Mutating a minibinder against an IS200-like transposase

The site on this IS200-like transposase from Cytophagales posed a mixed chemical problem. A helix displayed two tryptophans among charged side chains, and a neighbouring loop offered a third tryptophan along with polar backbone groups. A binder had to cover greasy rings while compensating any polar atoms that it cut off from water.

Target sequence: MGRKYAIRDQLSAHSVTFTIVNWIDIFIRDIYKEVILSSLKHCQENKHLQVHAYCIMTSHIHLILSVSEGELSDVIRDFKSFTSRQIKEILQDKTNPESRREWLLWMFERAGKKNKRNQDYQFWQQHNHPIELSTNEMIDQRLEYLPDPAGGYTLQPSRGRVCI

Starting binder, 63 residues: EDEEDEVMQEMMMRVNRVLNKYGTISYSEFEAIGEELGIDEDNYEEYEEIKEFLLKGGYMKKQ

Structure prediction before any mutation:
């Protein structure tokens, strides 16, 4: 069984894609996008994360990431765990005017219960679809092929891209 | 990470898009989506589970 989903060289840059279970369009509202952005900033400040590009689509996000030390896979696990929990809390917060609240929570709860790991809730699909980018040329080629979501892109000084 | 049932994944995507746009989905539209996607014995239980949730939650009304 081939393992194309594992990060092997933890210090190389990787292109990854995190997809919401059932391709649910959660990121049509800025409140959920802000969770992604604040969590990326946190990981940059506290977990040695380097964000070369990010693109938030309605049902998934594309990132080009590396770490200056440690293991990228650990930072990715922490990022997915934290963002999953934060979005659940925002959905549960009745001051958030979300007409799909009960439907969304039910769908994520249902996805978690179907998982063999006996979870009560699952927001992200488990696979990250990593592509190792071991050269600057590969990074530049991957940046060229990132999707162009509605609302356009803004590159950050460190090659970051944001979809609004 | 279960992508084995593409029919039900597509069903959920279409229902979610209607709810994003309108806040509700009609009974006839829900059934039309299921008929178009070919809901059968292999996914009927999940299809009915979703229908029941939408009805009880007020996202869908019987005609």
């Amino acid at each position: 069984m081939g393992r194309k989903y594992a990060i092997r060289d933890q210090l190389s840059a990787h292109s990854v894609t995190f997809t919401i279970v059932n391709w649910i369009d959660i990121f049509i509202r800025d409140i959920y996008k802000e969770v992604i952005l604040s969590s990326l900033k946190h990981c940059q400040e506290n977990k040695h994360l380097q964000v070369h590009a990010y693109c938030i689509m309605t049902s998934h996000i594309h990132l080009i990431l590396s770490v200056s030390e440690g293991e990228l896979s650990d930072v990715i696990r922490d990022f997915k765990s934290f963002t999953s929990r934060q979005i659940k809390e925002i959905l549960q917060d009745k001051t958030n005017p979300e007409s799909r609240r009960e439907w969304l929570l039910w769908m994520f709860e249902r996805a978690g219960k179907k998982n063999k790991r006996n979870q009560d809730y699952q927001f992200w699909q488990q696979h990250n679809h990593p592509i190792e980018l071991s050269t600057n040329e590969m990074i530049d080629q991957r940046l060229e092929y990132l999707p162009d979501p509605a609302g356009g892109y803004t590159l950050q000084p460190s090659r970051g891209r944001v979809c609004i | 990470e279960d992508e084995e049932d593409e029919v039900m994944q597509e069903m959920m995507m279409r229902v979610n898009r209607v709810l994003n746009k309108y806040g509700t989905i009609s009974y006839s539209e829900f059934e039309a989506i299921g008929e178009e996607l070919g809901i059968d014995e292999d996914n009927y239980e999940e299809y009915e589970e979703i229908k029941e949730f939408l009805l009880k939650g007020g996202y869908m009304k019987k005609q």

All structures and outcomes here were predicted by a model, and none came from an experiment.

In the starting complex, the binder's first and third helices surrounded target W103. The first also reached the target loop around W23, while the third ran past target W106 and R110. This design was the initial baseline, and a mutant replaced the baseline only if its predicted binding was stronger.

1. E46D/F53R changed two residues of the binder's third helix. E46 had formed salt bridges with target R110 and K114, and F53 had rested against target E102, W103 and W106. Predicted binding was weaker, and the mutant could not be placed reliably on the target. Trading a phenyl ring for a charge beside two tryptophans seemed the likelier cost, although the shorter acid may have contributed.

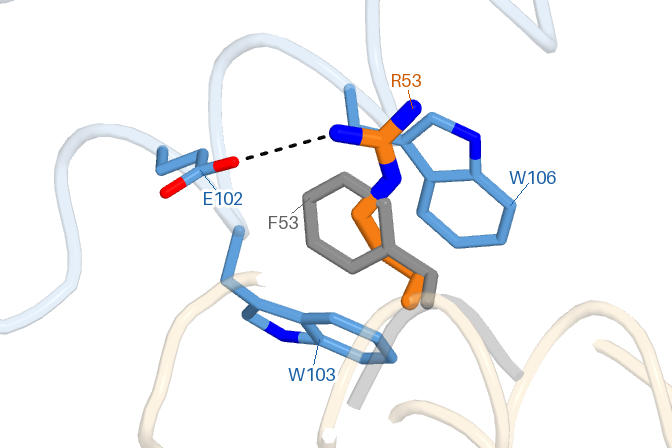
Binder F53R is shown with target E102, W103 and W106, with the old side chain in gray, the new one in orange and target residues in blue. These views use one predicted model apiece and draw its polar contacts as dashes; the discussion ignores those that don't recur across predictions.

2. R17A/L19Y altered the first helix, where R17 had grazed target D25 and L19 had leaned on target W103. The pair weakened predicted binding and left no trustworthy model of the complex. Tyrosine may have been too large for the leucine's space, but its effect could not be separated from the loss of the arginine.

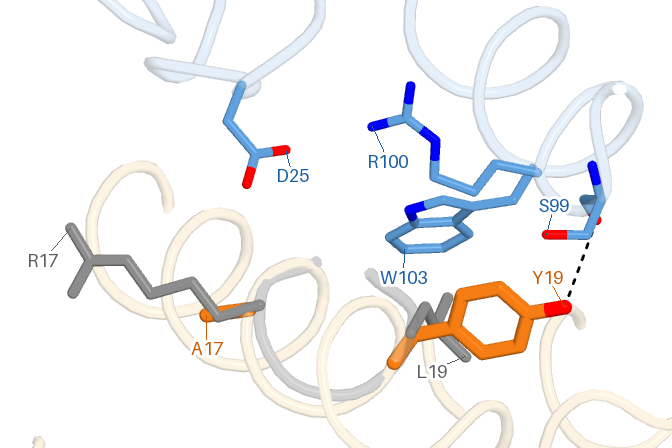
Binder R17A/L19Y is shown with target D25, S99, R100 and W103.

3. L54Y put an aromatic ring in place of a third-helix leucine that had touched target W103. Predicted binding was far weaker. No convincing arrangement of the two chains emerged, so crowding of the tryptophan or burial of an unpaired hydroxyl remained only plausible explanations.

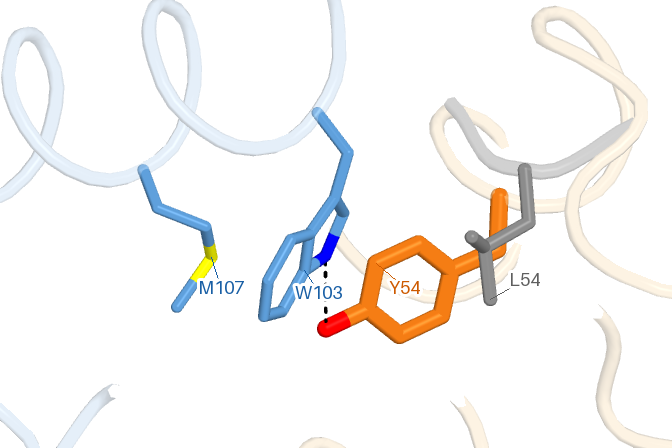
Binder L54Y is shown with target W103 and M107.

4. L54Q replaced the same leucine, beside target W103, with a polar side chain closer to its size. The result was weaker predicted binding, again without a dependable structure. Taken with the tyrosine, this suggested that the position needed both the shape and the nonpolar character of leucine.

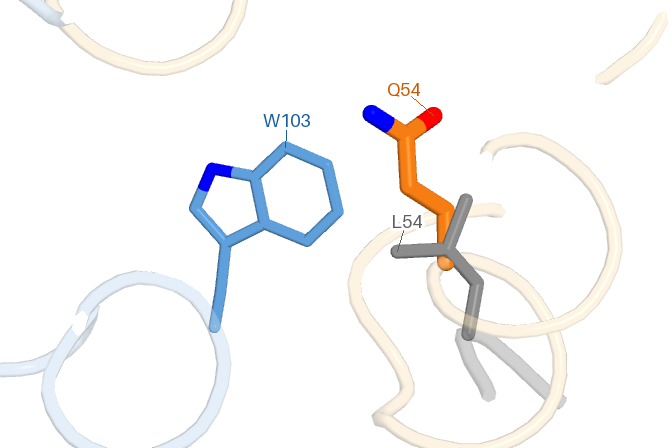
Binder L54Q is shown beside target W103.

5. M12F exchanged a flexible first-helix methionine, which had lain against target N22 and M107, for a rigid ring. Predicted binding was essentially unchanged, and the baseline kept its methionine. Phenylalanine met the same two residues, so in this setting either hydrophobic side chain apparently served.

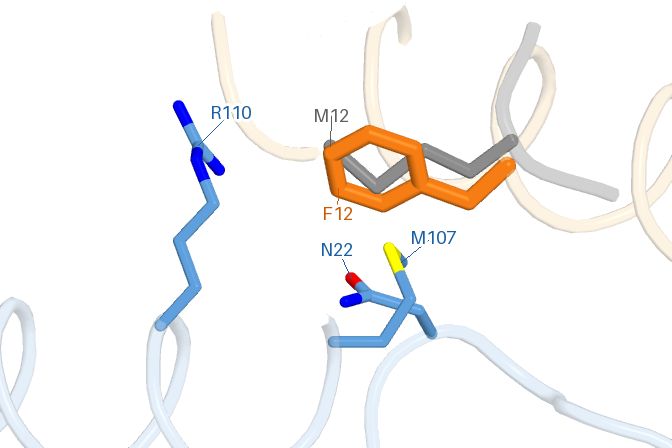
Binder M12F is shown with target N22, M107 and R110.

6. E46Y removed the binder's negative charge opposite target R110 and K114. It made little difference to predicted binding and was not retained. The tyrosine lay along target R110 and hydrogen-bonded to it, which may have made up for the lost salt bridges.

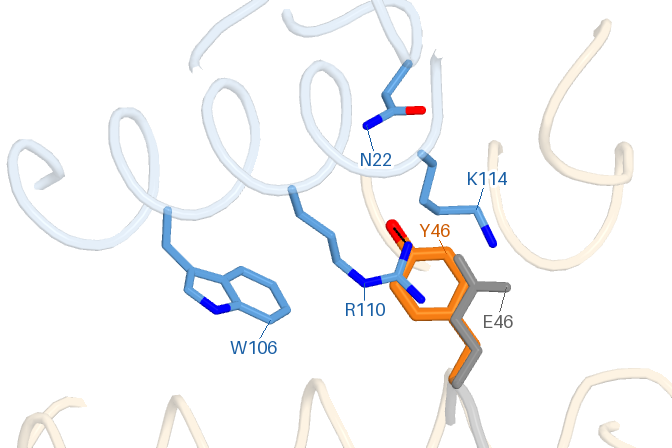
Binder E46Y is shown with target N22, W106, R110 and K114.

7. E3N/E49G replaced two binder glutamates. E3, in the N-terminal loop, had no regular partner, whereas E49 in the third helix had touched target W106 and paired with target R110. Predicted binding came out weaker, and the complex was too uncertain to interpret. Glycine was the more natural suspect, since it removes a side chain altogether and tends to destabilize helices, but it was not tested alone.

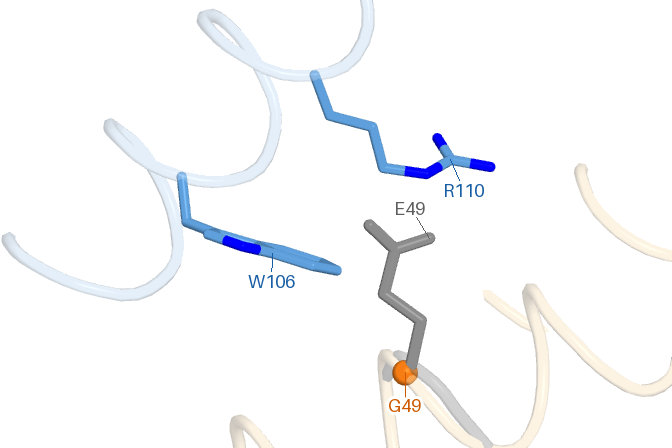
Binder E49G is shown with target W106 and R110.

8. E3T changed only that loop glutamate, which had made no lasting contact with the target. Predicted binding stayed about level, so the baseline stood. Threonine found no partner either, and this tolerance fitted the idea that the glycine had caused the previous loss.

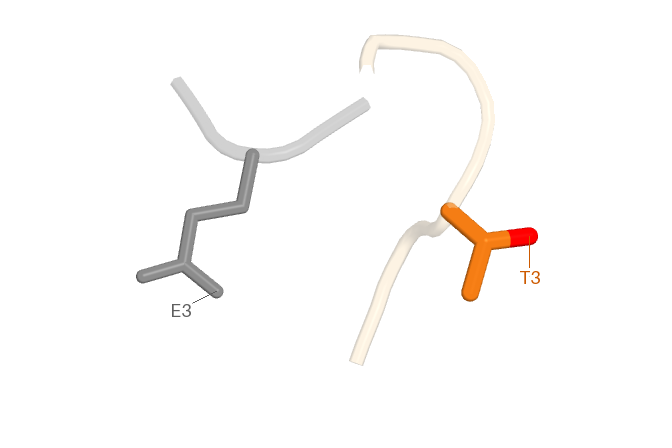
Binder E3T is shown with the old binder laid onto the new pose, and no target residue is near enough to be drawn.

9. Q9M/N16S altered two first-helix amides, of which Q9 had rested on target W23 and N16 had hydrogen-bonded to target W103. There was no appreciable change in predicted binding, and neither mutation was kept. Methionine only brushed target N22, while serine sat against W103 and preserved the hydrogen bond. A small polar residue thus seemed adequate at binder position 16, although opposing effects of the two mutations could have cancelled.

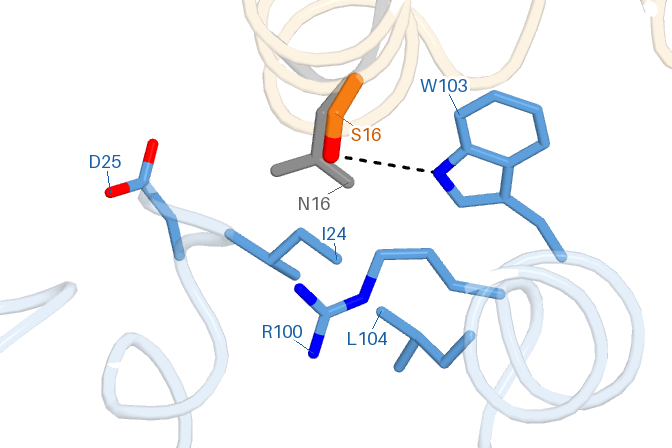
Binder N16S is shown with target I24, D25, R100, W103 and L104.

10. N16Y/F53H enlarged the asparagine that had bonded to target W103, and put a smaller, more polar ring where phenylalanine had met target E102, W103 and W106. This mutant had weaker predicted binding and no well-defined position on the target. Either crowding by the tyrosine or poorer nonpolar cover from the histidine could have been responsible.

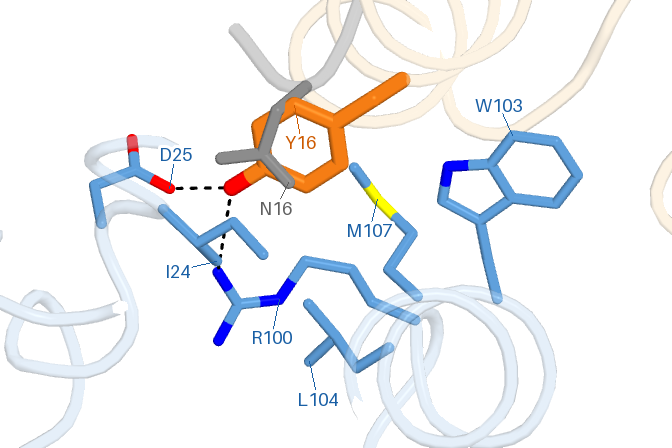
Binder N16Y is shown with target I24, D25, R100, W103, L104 and M107.

11. M13N substituted a short amide for the first-helix methionine that had lain on target W23. Predicted binding became stronger, and the mutant became the baseline. N13 hydrogen-bonded to the backbone of target W23 and D25. Binder N16 gained bonds to target R100 and the D25 backbone, and the backbone of binder L19 gained one to target S99. In exchange, binder N20 lost its hydrogen bond to target R100, binder Y59 its bond to the target S99 backbone, and binder E46 its salt bridge to target K114. The likely advantage was that an amide could satisfy the loop's peptide groups and fix the first helix against them.

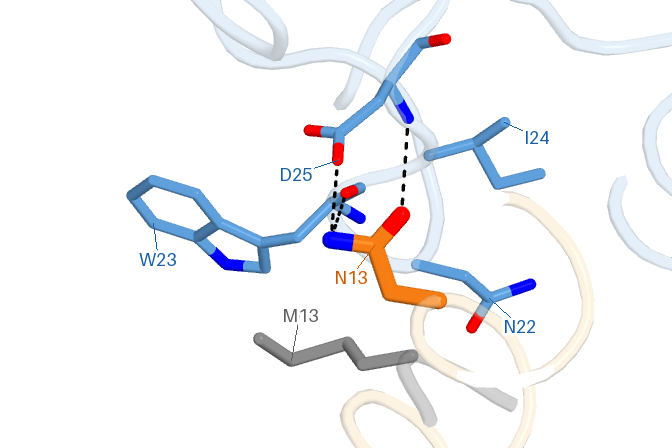
Binder M13N is shown with target N22, W23, I24 and D25.

12. I50L, made on the M13N baseline, moved a branch point in the third-helix side chain that had contacted target W103 and W106. Predicted binding was much weaker, and no reliable complex was obtained. Because the two isomers have nearly the same size and hydrophobicity, the loss pointed to a requirement for shape, either against the tryptophans or within the binder.

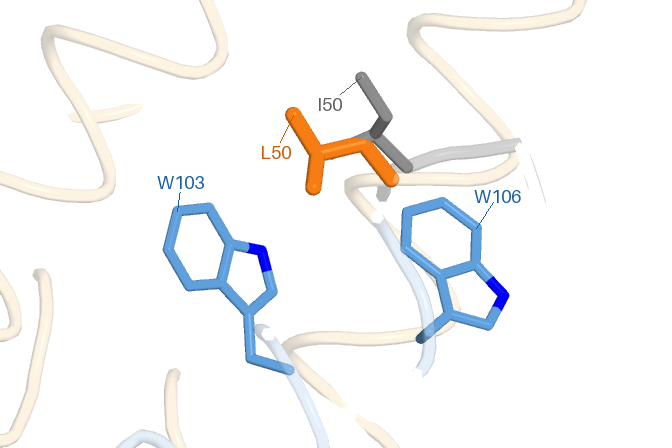
Binder I50L is shown with target W103 and W106.

13. L19I/E46D combined two conservative mutations. Binder L19 had touched target W103 and bonded through its backbone to target S99, and binder E46 had paired with target R110. Together they gave weaker predicted binding. Isoleucine still reached W103, aspartate bridged to both R110 and K114, and binder N20 and Y59 recovered their earlier hydrogen bonds. However, position 19 lost its bond to S99, and binder N16 let go of the target D25 backbone. The β-branched isoleucine may have shifted the first helix, though neither mutation was isolated.

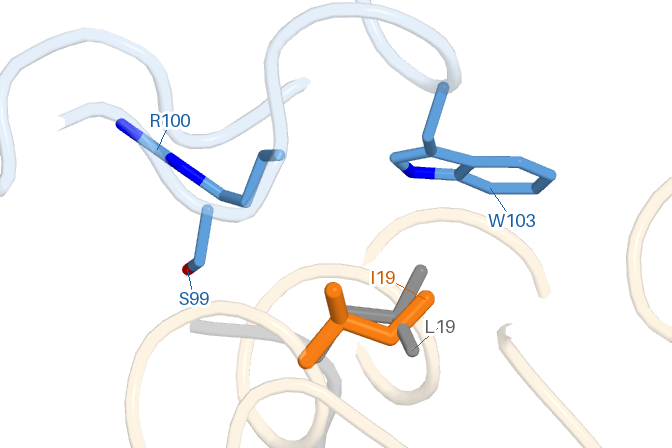
Binder L19I is shown with target S99, R100 and W103.

14. F53Y added a hydroxyl to the binder ring that had nestled against target E102, W103 and W106. Far weaker predicted binding followed, with no credible placement of the binder. The hydroxyl may have lacked room or a partner. Arginine and histidine had also brought polarity here, but only this mutant tested the position alone.

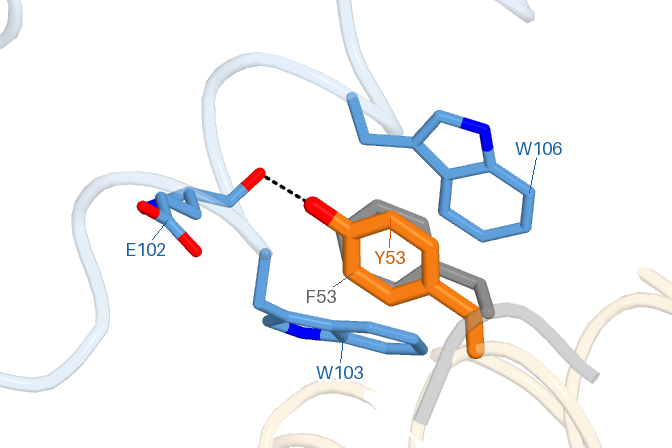
Binder F53Y is shown with target E102, W103 and W106.

15. N13H put an imidazole in place of the amide that had bonded to the backbone of target W23 and D25. Predicted binding was weaker than for the baseline. Histidine kept only the bond to W23, and the bonds that binder N16 and L19 had gained with M13N disappeared, while binder N20 and E46 regained their original links to target R100 and K114. The bulkier ring probably could not reproduce asparagine's fit against the loop.

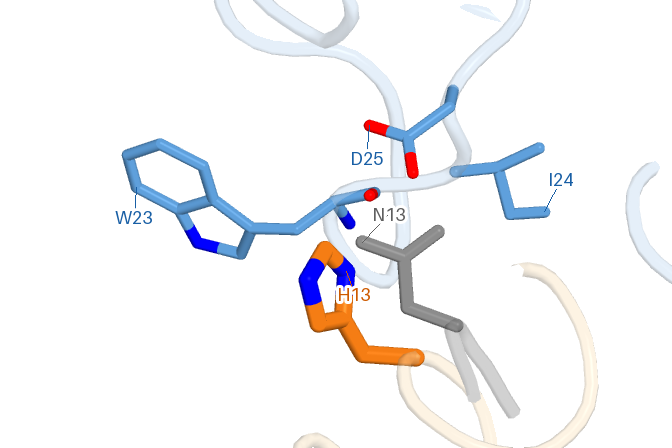
Binder N13H is shown with target W23, I24 and D25.

16. E4Y replaced a glutamate in the binder's acidic N-terminal loop that had no persistent contact with the target. Predicted binding was far stronger, and E4Y joined M13N in the baseline. The tyrosine made no persistent contact either, so the modelled contacts did not explain the gain.

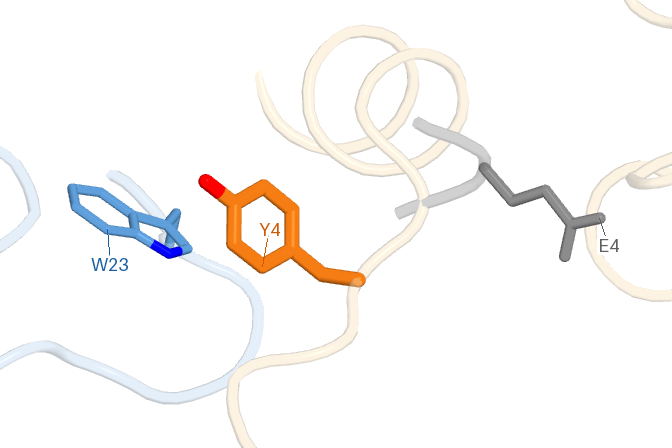
Binder E4Y is shown with target W23, with the old binder laid onto the new pose.

17. V15L/G57K enlarged a first-helix valine that had touched target W103, and gave a side chain to a third-helix glycine with no regular target partner. The pair made predicted binding far weaker. Leucine still met W103, lysine formed a salt bridge with target E102, and binder E46 and Y59 regained links to target K114 and S99. Binder N13, however, lost its hold on target W23 and D25. Extra bulk at position 15 may have eased the helix away from the loop, though the lysine could not be excluded as a cause.

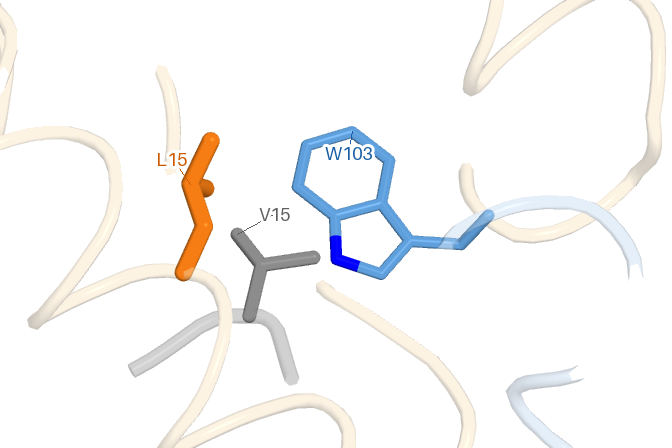
Binder V15L is shown beside target W103.

18. M12F was now made on the E4Y/M13N baseline, where the methionine had contacted target N22, W103 and M107. This time predicted binding was much weaker. The ring kept those neighbours, but binder N13 lost its bonds to the target W23 and D25 backbone. Phenylalanine had been tolerated while position 13 was methionine, so its bulk probably became costly once a short asparagine had to approach the loop closely.

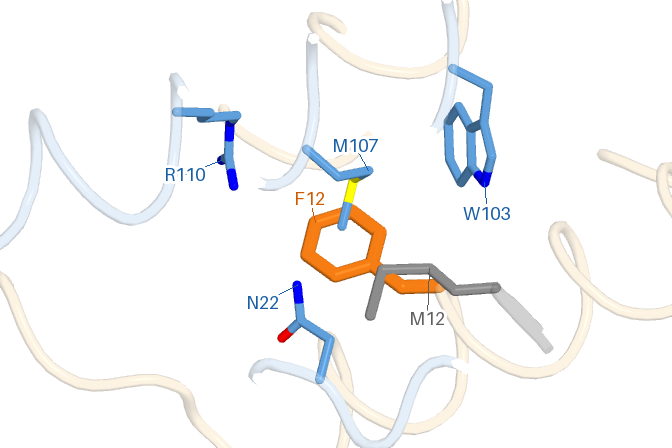
Binder M12F is shown with target N22, W103, M107 and R110.

19. E1D/N16D shortened the binder's first residue, which had no steady partner, and charged the amide that had bonded to target R100, W103 and the D25 backbone. Predicted binding was stronger, and both mutations were kept. D16 formed a salt bridge with R100, retained the bond to W103 and fitted against target I24 and W103, while D1 just grazed target H127. Binder N13 traded target D25 for the N22 backbone, binder Y59 regained the target S99 backbone, and binder Q9 left target W23. Pairing a carboxylate with the arginine was the most plausible benefit, although a contribution from D1 remained possible.

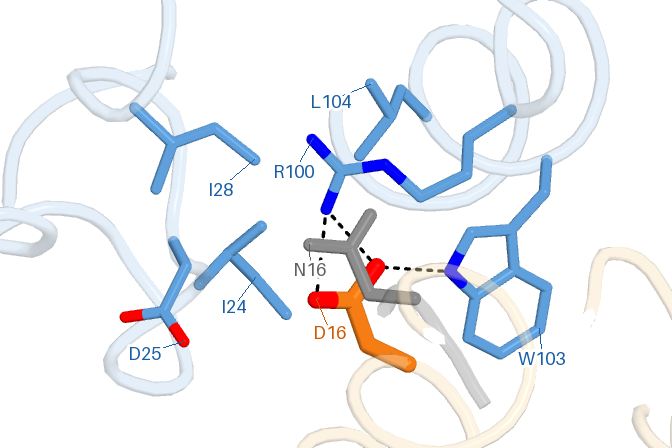
Binder N16D is shown with target I24, D25, I28, R100, W103 and L104.

The best design overall carried E1D/E4Y/M13N/N16D, and its predicted binding was far stronger than that of the starting binder.

Final sequence: DDEYDEVMQEMMNRVDRVLNKYGTISYSEFEAIGEELGIDEDNYEEYEEIKEFLLKGGYMKKQ

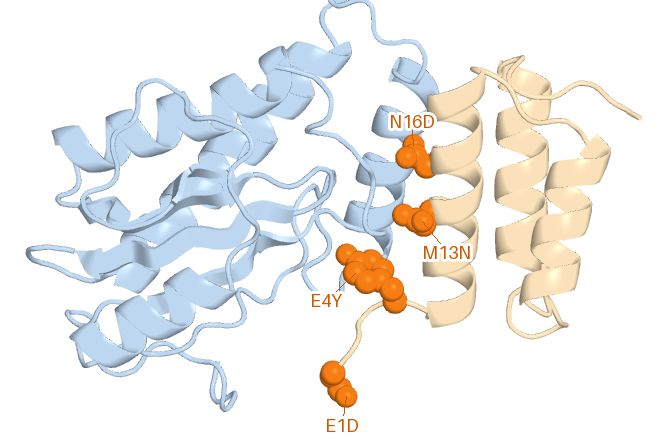
The whole final complex is shown with the target in pale blue, the binder in pale orange and the side chains that differ from the start as orange spheres.

The predictions favored a closely fitted nonpolar cradle for target W103, built from binder M12, V15, L19, I50, F53 and L54, with I50 and F53 also covering target W106. Binder Y59 added packing and hydrogen bonds at its edge. Beside this cradle they favored short polar side chains: asparagine at binder position 13 for the backbone of the target loop, and probably aspartate at 16 for target R100 and W103. Binder E46 and E49 paired with target R110, although tyrosine served about as well at 46. Tyrosine was also favored at binder position 4, for no evident structural reason.

The changes to avoid, according to the predictions, were added polarity or altered shape at binder positions 50, 53 and 54, and probably glycine at 49 or a large ring at 16 or 19. Extra bulk at 12, and perhaps at 15, was also disfavored once N13 was in place. Additional salt bridges around the rim did not rescue predicted binding in mutants that lost hydrogen bonds to the target loop and made no new ones there.